# Substitutions in a minibinder for a fimbrial chaperone

The starting design is a 65-residue minibinder that lays two of its strands alongside strands of its target, a fimbrial chaperone protein from Comamonadaceae. All structures and binding effects described here come from prediction, and none from experiment.

Target sequence: MNPNLRTFSLAAACFALSGTGSAIAGEFSVNPIRIELGASARSGVIAIKNEDKQKLSFQIDGKEWTQDAAGQDQYADTDALIFFPKIMSVEPGATGLIRVGAKAAAVPTEKTYRLFIEEMPGATKKLESSGAQINVLIRFGAPVFIAPLKPQDSLDIESFGLTKGNVTIAAKNTGNRHQVVQGIELKGTDAGGNDVYALTLADRYLLTGSAKTYTTTIPANQCAKITQLSLEFKTDKLSVARKLSVSHVMCP

Starting binder sequence: MKKIRIIITNTIKDPDAIGERTIQLHINGIPIEVLYTAKGGKPSSREVEFTLLDENTLKAEVEEI

Modelled complex:
């Protein structure tokens, strides 16, 4: 049992009452936050539950989602998603539904989009005027995937190197659907096989056809001890391992 | 369960001044923007909390502290 969450919430609620007289509390939940469509399911539904005491209003828009050469998310206008409504109000305690569908569902390569759901300014109750005020609006982007007819998962480690202590890993999703990076694990061992360096690099989505370069620097004192540097690139679909023999010239 | 808490503190003293900021973050690959506007006066704070209740459900809460 985690007593400090429940007990402190009750005590904190009493404390919060001492600190405020005109608090605004906004609360909603979104389910699901990811939508997968394809030949077996051409449409999906996002539910927004309004758990606040005030009506909430949202603007909905769909964008095509890509990753550039630096691995940054890019968004473009598109008419490939059908979604409804474009503006939605949800009464207190109610659930609003957003329906989304794809014009094309039989695709050889996954199509990737985001459905942006943005809280509108009229959704929040204004405080009366006697002090400093903060008004907050929230926008989030749910991924929408149009799955390929025949999923094929593949990852290519295009390069894995060490130069003057700098590690460079270039990886490309050569499959036809996205992968979720779960960890990019580096381990350095000495001549006796002892672990002398370890690091895990983080990422999230690697879209089909996207290539990313990951870099880090091994401290000079650890680099000097390493004779083998191991890489394990882990995704939700597969794992790829590589090894690199390390010589003194590769370190500072 | 993953949670992210953002504490927004308004310390603008001039009651005629208005500040506006956008905070950009990602939670498990979901881009989130928090836009806030603040009018000067007596100091105040808000807490914005995002909770992944499970892999498919995101909860957002805004409270005055």
């Amino acid at each position: 049992m985690n007593p400090n969450l429940r007990t402190f919430s009750l005590a904190a609620a009493c404390f919060a009452l001492s600190g405020t007289g005109s608090a605004i509390a906004g609360e909603f939940s979104v389910n699901p936050i990811r939508i997968e469509l394809g030949a077996s399911a051409r449409s999906g539904v996002i539910a927004i539950k309004n758990e606040d005491k005030q009506k909430l209003s949202f603007q909905i828009d769909g964008k095509e989602w890509t990753q550039d050469a630096a691995g940054q998310d890019q968004y473009a206008d598109t008419d490939a998603l059908i979604f409804f409504p474009k503006i939605m109000s949800v009464e207190p305690g109610a659930t609003g539904l957003i329906r989304v569908g794809a014009k094309a569902a039989a695709v050889p390569t996954e199509k990737t989009y985001r459905l942006f759901i943005e809280e509108m300014p009229g959704a929040t109750k204004k405080l009366e005027s006697s002090g400093a005020q903060i008004n907050v609006l929230i926008r989030f982007g749910a991924p929408v995937f149009i799955a390929p007819l025949k999923p094929q998962d593949s990852l290519d480690i295009e390069s894995f190197g060490l130069t003057k202590g700098n590690v460079t890993i270039a990886a490309k999703n050569t499959g036809n659907r996205h992968q979720v990076v779960q960890g990019i694990e580096l381990k350095g061992t000495d001549a006796g096989g002892n672990d002398v360096y370890a690091l895990t690099l983080a990422d999230r989505y690697l879209l089909t056809g996207s290539a990313k370069t990951y870099t880090t620097t091994i401290p000079a004192n650890q680099c000097a001890k390493i004779t083998q540097l191991s890489l394990e690139f882990k995704t939700d679909k597969l794992s790829v391992a590589r090894k690199l023999s390390v010589s003194h010239v590769m370190c500072p | 369960m993953k949670k992210i808490r953002i504490i927004i503190t308004n310390t603008i003293k001039d009651p005629d001044a208005i500040g506006e900021r956008t905070i950009q973050l990602h939670i498990n690959g979901i881009p989130i923007e928090v836009l806030y506007t603040a009018k000067g006066g007596k100091p105040s704070s808000r807490e914005v909390e995002f909770t992944l209740l499970d892999e498919n459900t995101l909860k957002a809460e805004v409270e005055e502290i």

Binder strand 3 forms backbone hydrogen bonds along the target from Gln133 to Gly141, while strand 5 pairs with target Phe28 and Val30. Side chains from strands 1 and 4 help cover the target's hydrophobic row of Ile134, Val136 and Ile138. Each variant is built on and compared with the working design, the best sequence up to that point.

## 1. p.Glu33Asp + p.Leu58Val

Binder Glu33 forms a backbone hydrogen bond and a salt bridge with target Arg139, and binder Leu58 pairs with the backbone of target Val30. If the binder is given both shorter side chains, it is predicted to bind worse.

Those bonds survive and Val58 meets target Ile33 and Phe140, but the binder shifts and its Gly29 loses a hydrogen bond to target Arg114. The shift may explain the loss, which cannot be assigned to either substitution alone.

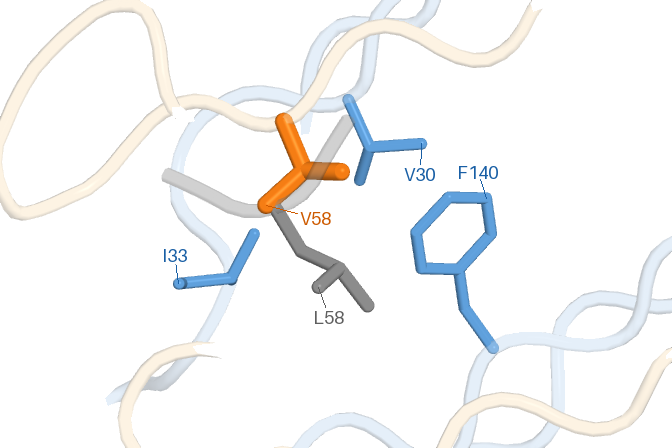
Binder p.Leu58Val, with the old side chain gray, the new one orange, and target Val30, Ile33 and Phe140 blue. Dashes in these pictures mark polar contacts in a single prediction; the text counts only contacts that most of the models share.

## 2. p.Val62Ile

Binder Val62, in strand 5, rests against target Val136. When isoleucine is introduced, the modelled complex is about as tight as before.

Ile62 also reaches target Glu27 and Ile138, but the added contact brings no evident benefit, and valine stays.

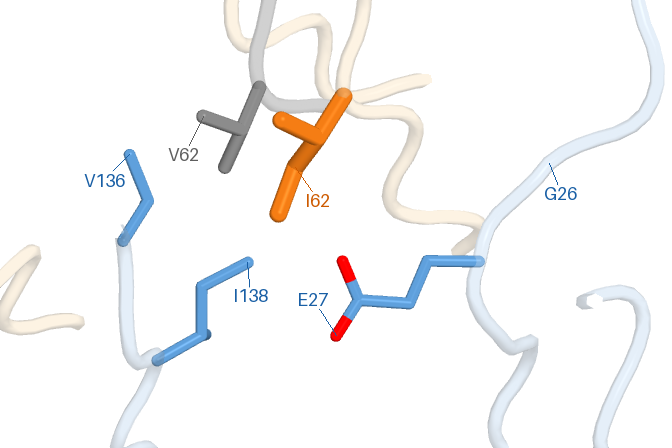
Binder p.Val62Ile with target Glu27, Val136 and Ile138.

## 3. p.Ala38Pro

Binder Ala38, in strand 3, only grazes target Gln133 and Ile134. Proline here is predicted to reduce affinity.

Pro38 grazes Gln133 alone, and target Val136 exchanges its contact with binder Val48 for one with Arg46. Proline restricts the backbone and lacks an amide hydrogen, so it probably suits this strand poorly.

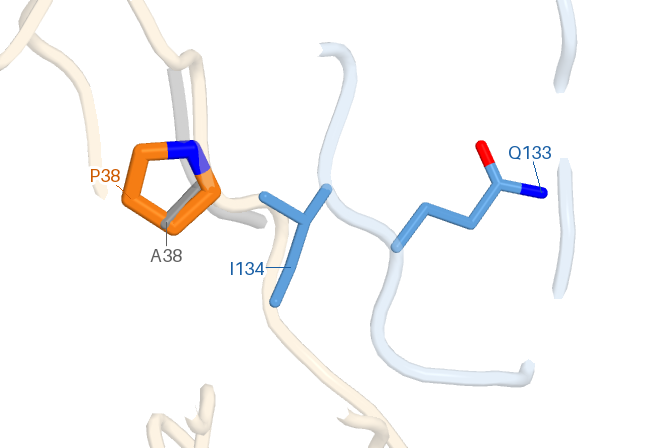
Binder p.Ala38Pro with target Gln133 and Ile134.

## 4. p.Val62Met

This substitution puts a longer, flexible side chain where binder Val62 meets target Val136. Given methionine, the binder is expected to bind much as before.

Met62 keeps that contact and adds a backbone hydrogen bond to target Ala25. The position appears to tolerate several hydrophobic shapes, and the working design is unchanged.

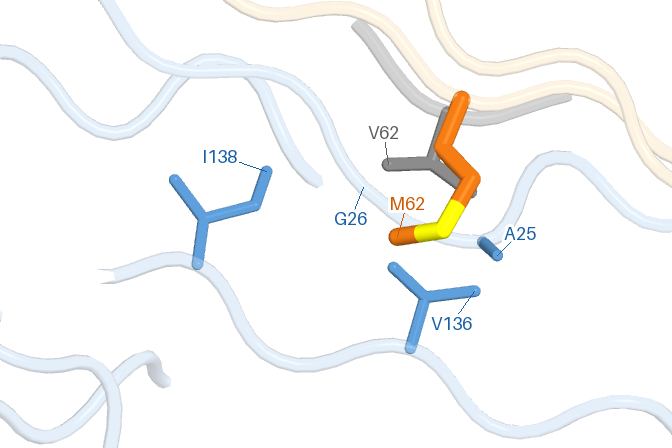
Binder p.Val62Met with target Ala25, Val136 and Ile138.

## 5. p.Lys39Phe

Binder Lys39, in strand 3, pairs with the backbone of target Gln133. When phenylalanine is introduced, computed binding is essentially unchanged.

Phe39 retains the bond and also leans against Gln133. The backbone probably matters more here than the side chain, and lysine is kept.

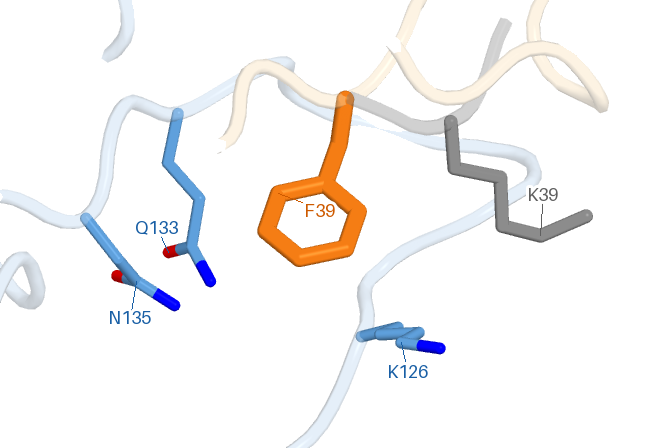
Binder p.Lys39Phe with target Lys126, Gln133 and Asn135.

## 6. p.Glu55Lys

Binder Glu55 lies in a loop, with its backbone hydrogen-bonded to target Arg34. Reversing its charge is predicted to be roughly neutral for affinity.

Lys55 loses that bond and only brushes target Ile33, suggesting that the bond contributes little. Glutamate stays.

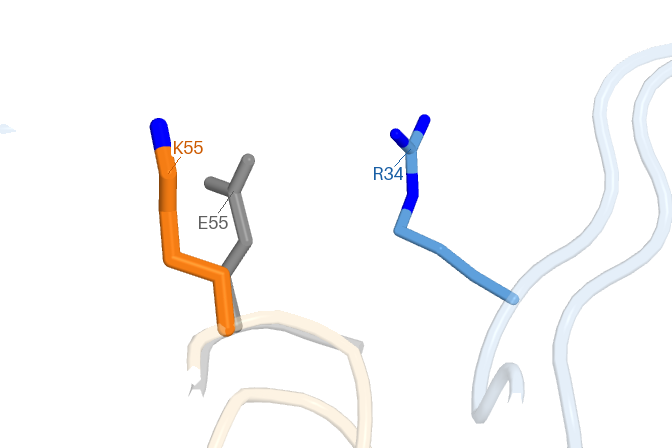
Binder p.Glu55Lys with target Arg34.

## 7. p.Glu33Leu

Leucine removes the charge from binder Glu33, the strand 3 partner of target Arg139. If the binder is given this substitution, it is predicted to bind far worse.

The variant cannot be placed reliably on the target, so its contacts are unknown. A polar side chain may suit the surroundings of Arg139 better, although this does not show that the salt bridge itself is required.

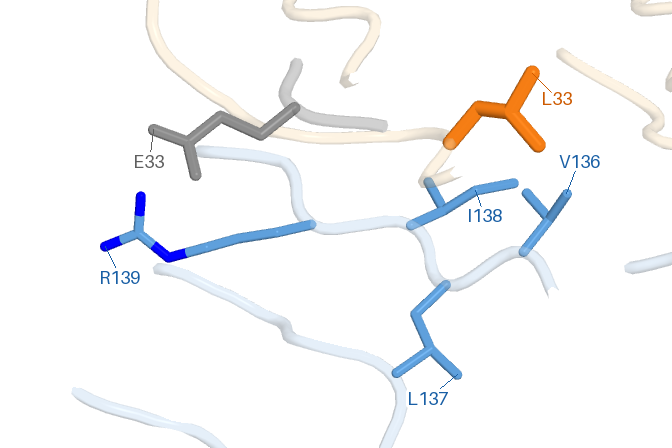
Binder p.Glu33Leu, overlaid on the working design's pose, with target Val136 through Arg139.

## 8. p.Leu35Ser + p.Ala38Leu

In strand 3, binder Leu35 meets target Leu137 through both backbone and side chain, while Ala38 scarcely reaches target Gln133 and Ile134. When both substitutions are introduced, the modelled complex is tighter, and this becomes the working design.

Ser35 keeps only the backbone bond, and Leu38 now sits against target Ile134. Better coverage of that hydrophobic residue is a plausible cause, but neither substitution is tested alone. Binder Glu33 loses its salt bridge, which therefore seems dispensable.

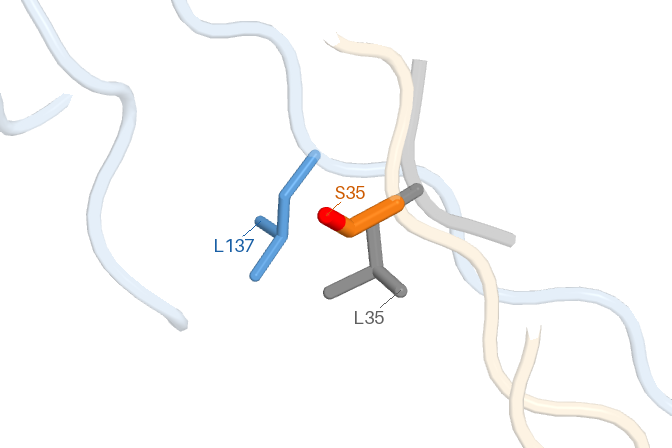
Binder p.Leu35Ser with target Leu137.

## 9. p.Ile30His + p.Thr57Trp

Binder Ile30, in strand 3, lies against target Ile33, Phe140 and Pro143, and binder Thr57, in strand 5, hydrogen-bonds to target Asn31. Together, the substitutions cause a large predicted loss of affinity.

His30 keeps the same neighbours, Trp57 touches target Ser29 and Asn31 without the hydrogen bond, and the binder shifts. A polar ring in a hydrophobic patch, the bulky tryptophan, or both could be responsible.

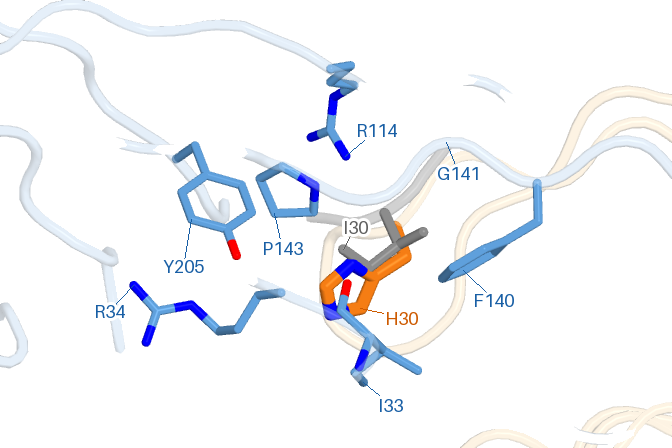
Binder p.Ile30His with target residues including Ile33, Phe140 and Pro143.

## 10. p.Ile30Leu

Leucine moves the branch point of binder Ile30, beside target Ile33, Phe140 and Pro143. Given this substitution, the binder is expected to bind better, and Leu30 joins the working design.

Leu30 still meets target Ile33 and Phe140 but trades Pro143 for Gly141. Because size and hydrophobicity hardly change, the gain probably reflects a better fit in shape.

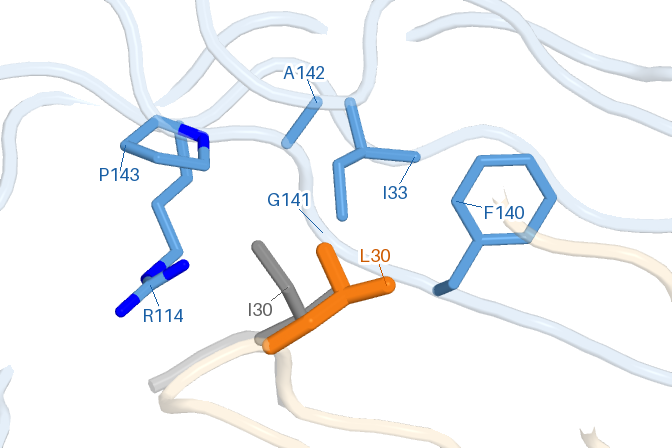
Binder p.Ile30Leu with target residues including Ile33, Phe140, Gly141 and Pro143.

## 11. p.Ile32Glu + p.Leu58Phe

Binder Ile32, in strand 3, has only marginal contact with target Ile138, Arg139 and Phe140, while Leu58 pairs with target Val30. When both are replaced, the computed complex is much weaker.

Glu32 forms salt bridges with target Arg114 and Arg204, and Phe58 meets target Phe28, Val30, Ile33 and Phe140. However, the binder moves, and its Asn28 and Gly29 lose their backbone bonds to those arginines. The new contacts may come at the expense of the overall fit.

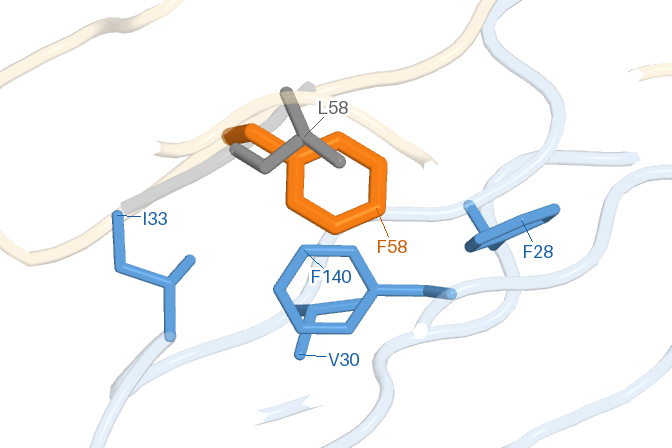
Binder p.Leu58Phe with target Phe28, Val30, Ile33 and Phe140.

## 12. p.Val48Met

Binder Val48, in strand 4, contacts target Val136. Methionine here is predicted to reduce affinity sharply.

Met48 still touches Val136, but binder Val62 no longer does. The longer side chain may crowd this shared site, though the contacts alone hardly explain so large an effect.

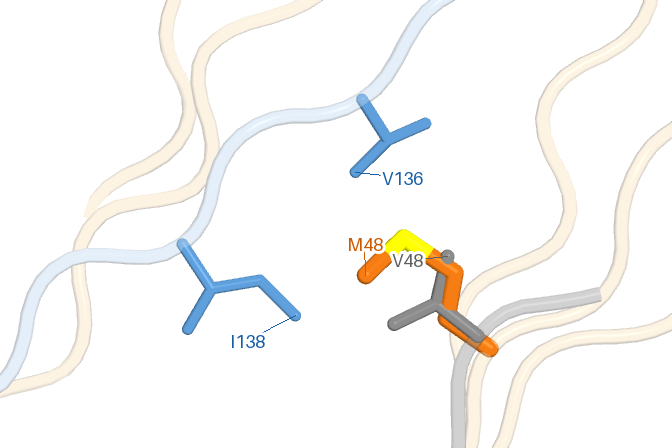
Binder p.Val48Met with target Val136 and Ile138.

## 13. p.Ile32Glu + p.Ser45Trp

Binder Ile32 skirts target Ile138 through Phe140, and Ser45, in strand 4, just reaches target Ile134. If the binder is given both substitutions, it is predicted to bind far worse.

No dependable arrangement of the complex emerges. Both variants containing Glu32 fare badly, which casts suspicion on that charge, but neither isolates it.

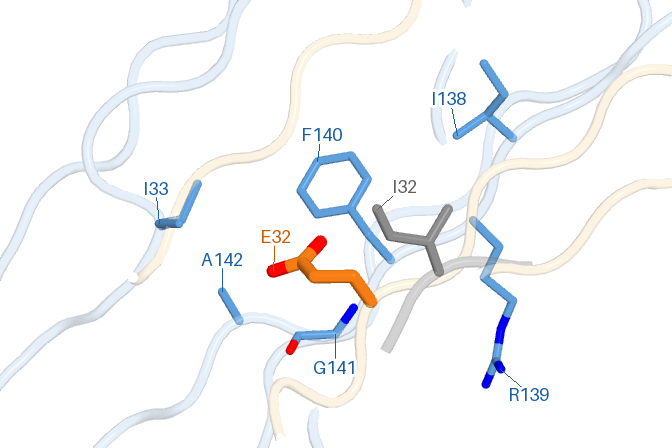
Binder p.Ile32Glu, overlaid on the working design's pose, with target Ile33 and Ile138 through Ala142.

## 14. p.Lys42Leu

Binder Lys42 sits in a loop, in glancing contact with target Ser130 and Ala132. When leucine is introduced, the modelled complex is about equally tight.

Leu42 gains a backbone hydrogen bond with target Ala132, but a bond between two possibly mobile loops may be worth little. Lysine remains.

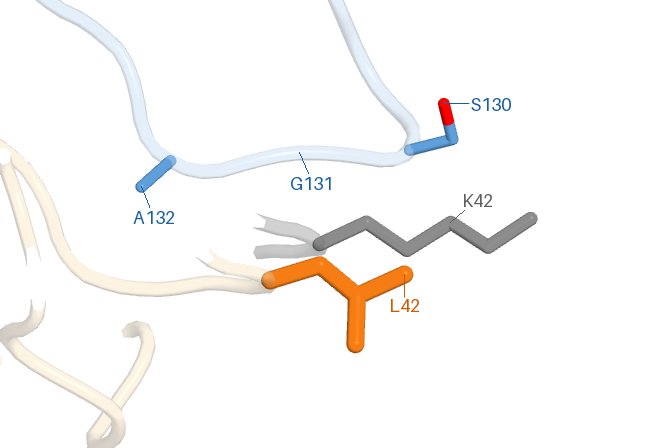
Binder p.Lys42Leu with target Ser130, Gly131 and Ala132.

## 15. p.Arg21Met + p.Gly29Asp

Binder Arg21, in strand 2, has no consistent target contact, whereas the backbone of loop residue Gly29 bonds to target Arg114. Replacing both is predicted to lower affinity.

Met21 likewise makes no lasting contact, and Asp29 exchanges the Arg114 bond for one to target Tyr205. The loop may need glycine's flexibility, although an effect of Met21 on the binder's fold cannot be excluded.

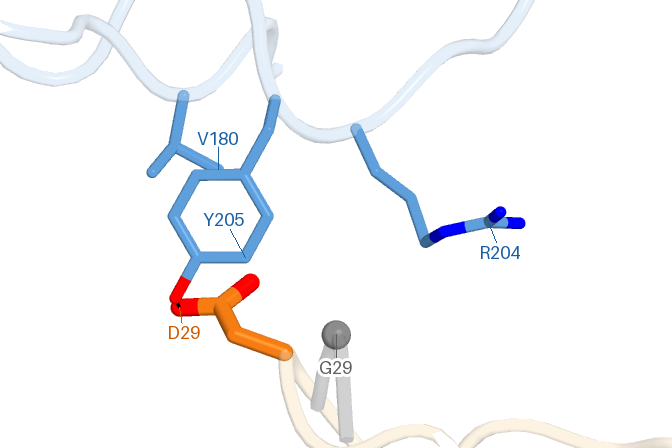
Binder p.Gly29Asp with target Val180, Arg204 and Tyr205.

## The resulting design

The best design carries p.Ile30Leu + p.Leu35Ser + p.Ala38Leu. It is predicted to bind far better than the start, and its interface is modelled with confidence.

Final binder sequence: MKKIRIIITNTIKDPDAIGERTIQLHINGLPIEVSYTLKGGKPSSREVEFTLLDENTLKAEVEEI

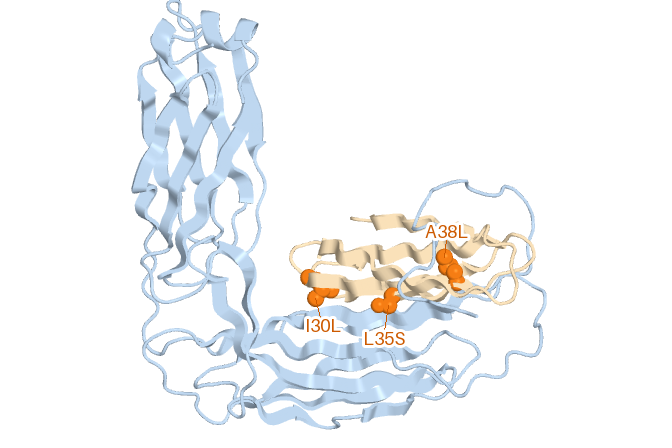
The final complex, with the target pale blue, the binder pale orange, and side chains that differ from the start as orange spheres.

## What this target wants from a binder

The predictions favor an interface built on backbone pairing, through binder positions 31, 33, 35, 37 and 39 in strand 3 and positions 58, 60 and 62 in strand 5. On that frame, they favor well-fitted aliphatic side chains: Leu30 against target Ile33 and Phe140, a compact Val48 against target Val136, and Leu38 against target Ile134, tested only together with Ser35. Binder position 33 does much better with glutamate than with leucine. Position 62 accepts valine, isoleucine or methionine, and the substitutions tried at 39, 42 and 55 matter little.

In the binder, the predictions argue against proline at 38 and methionine at 48. On the less certain evidence of paired substitutions, they also favor keeping Gly29, Thr57 and Leu58 and avoiding histidine at 30 or a negative charge at 32. Extra contacts alone do not ensure a gain, and every variant seen to shift the binder on the target is predicted to bind more weakly.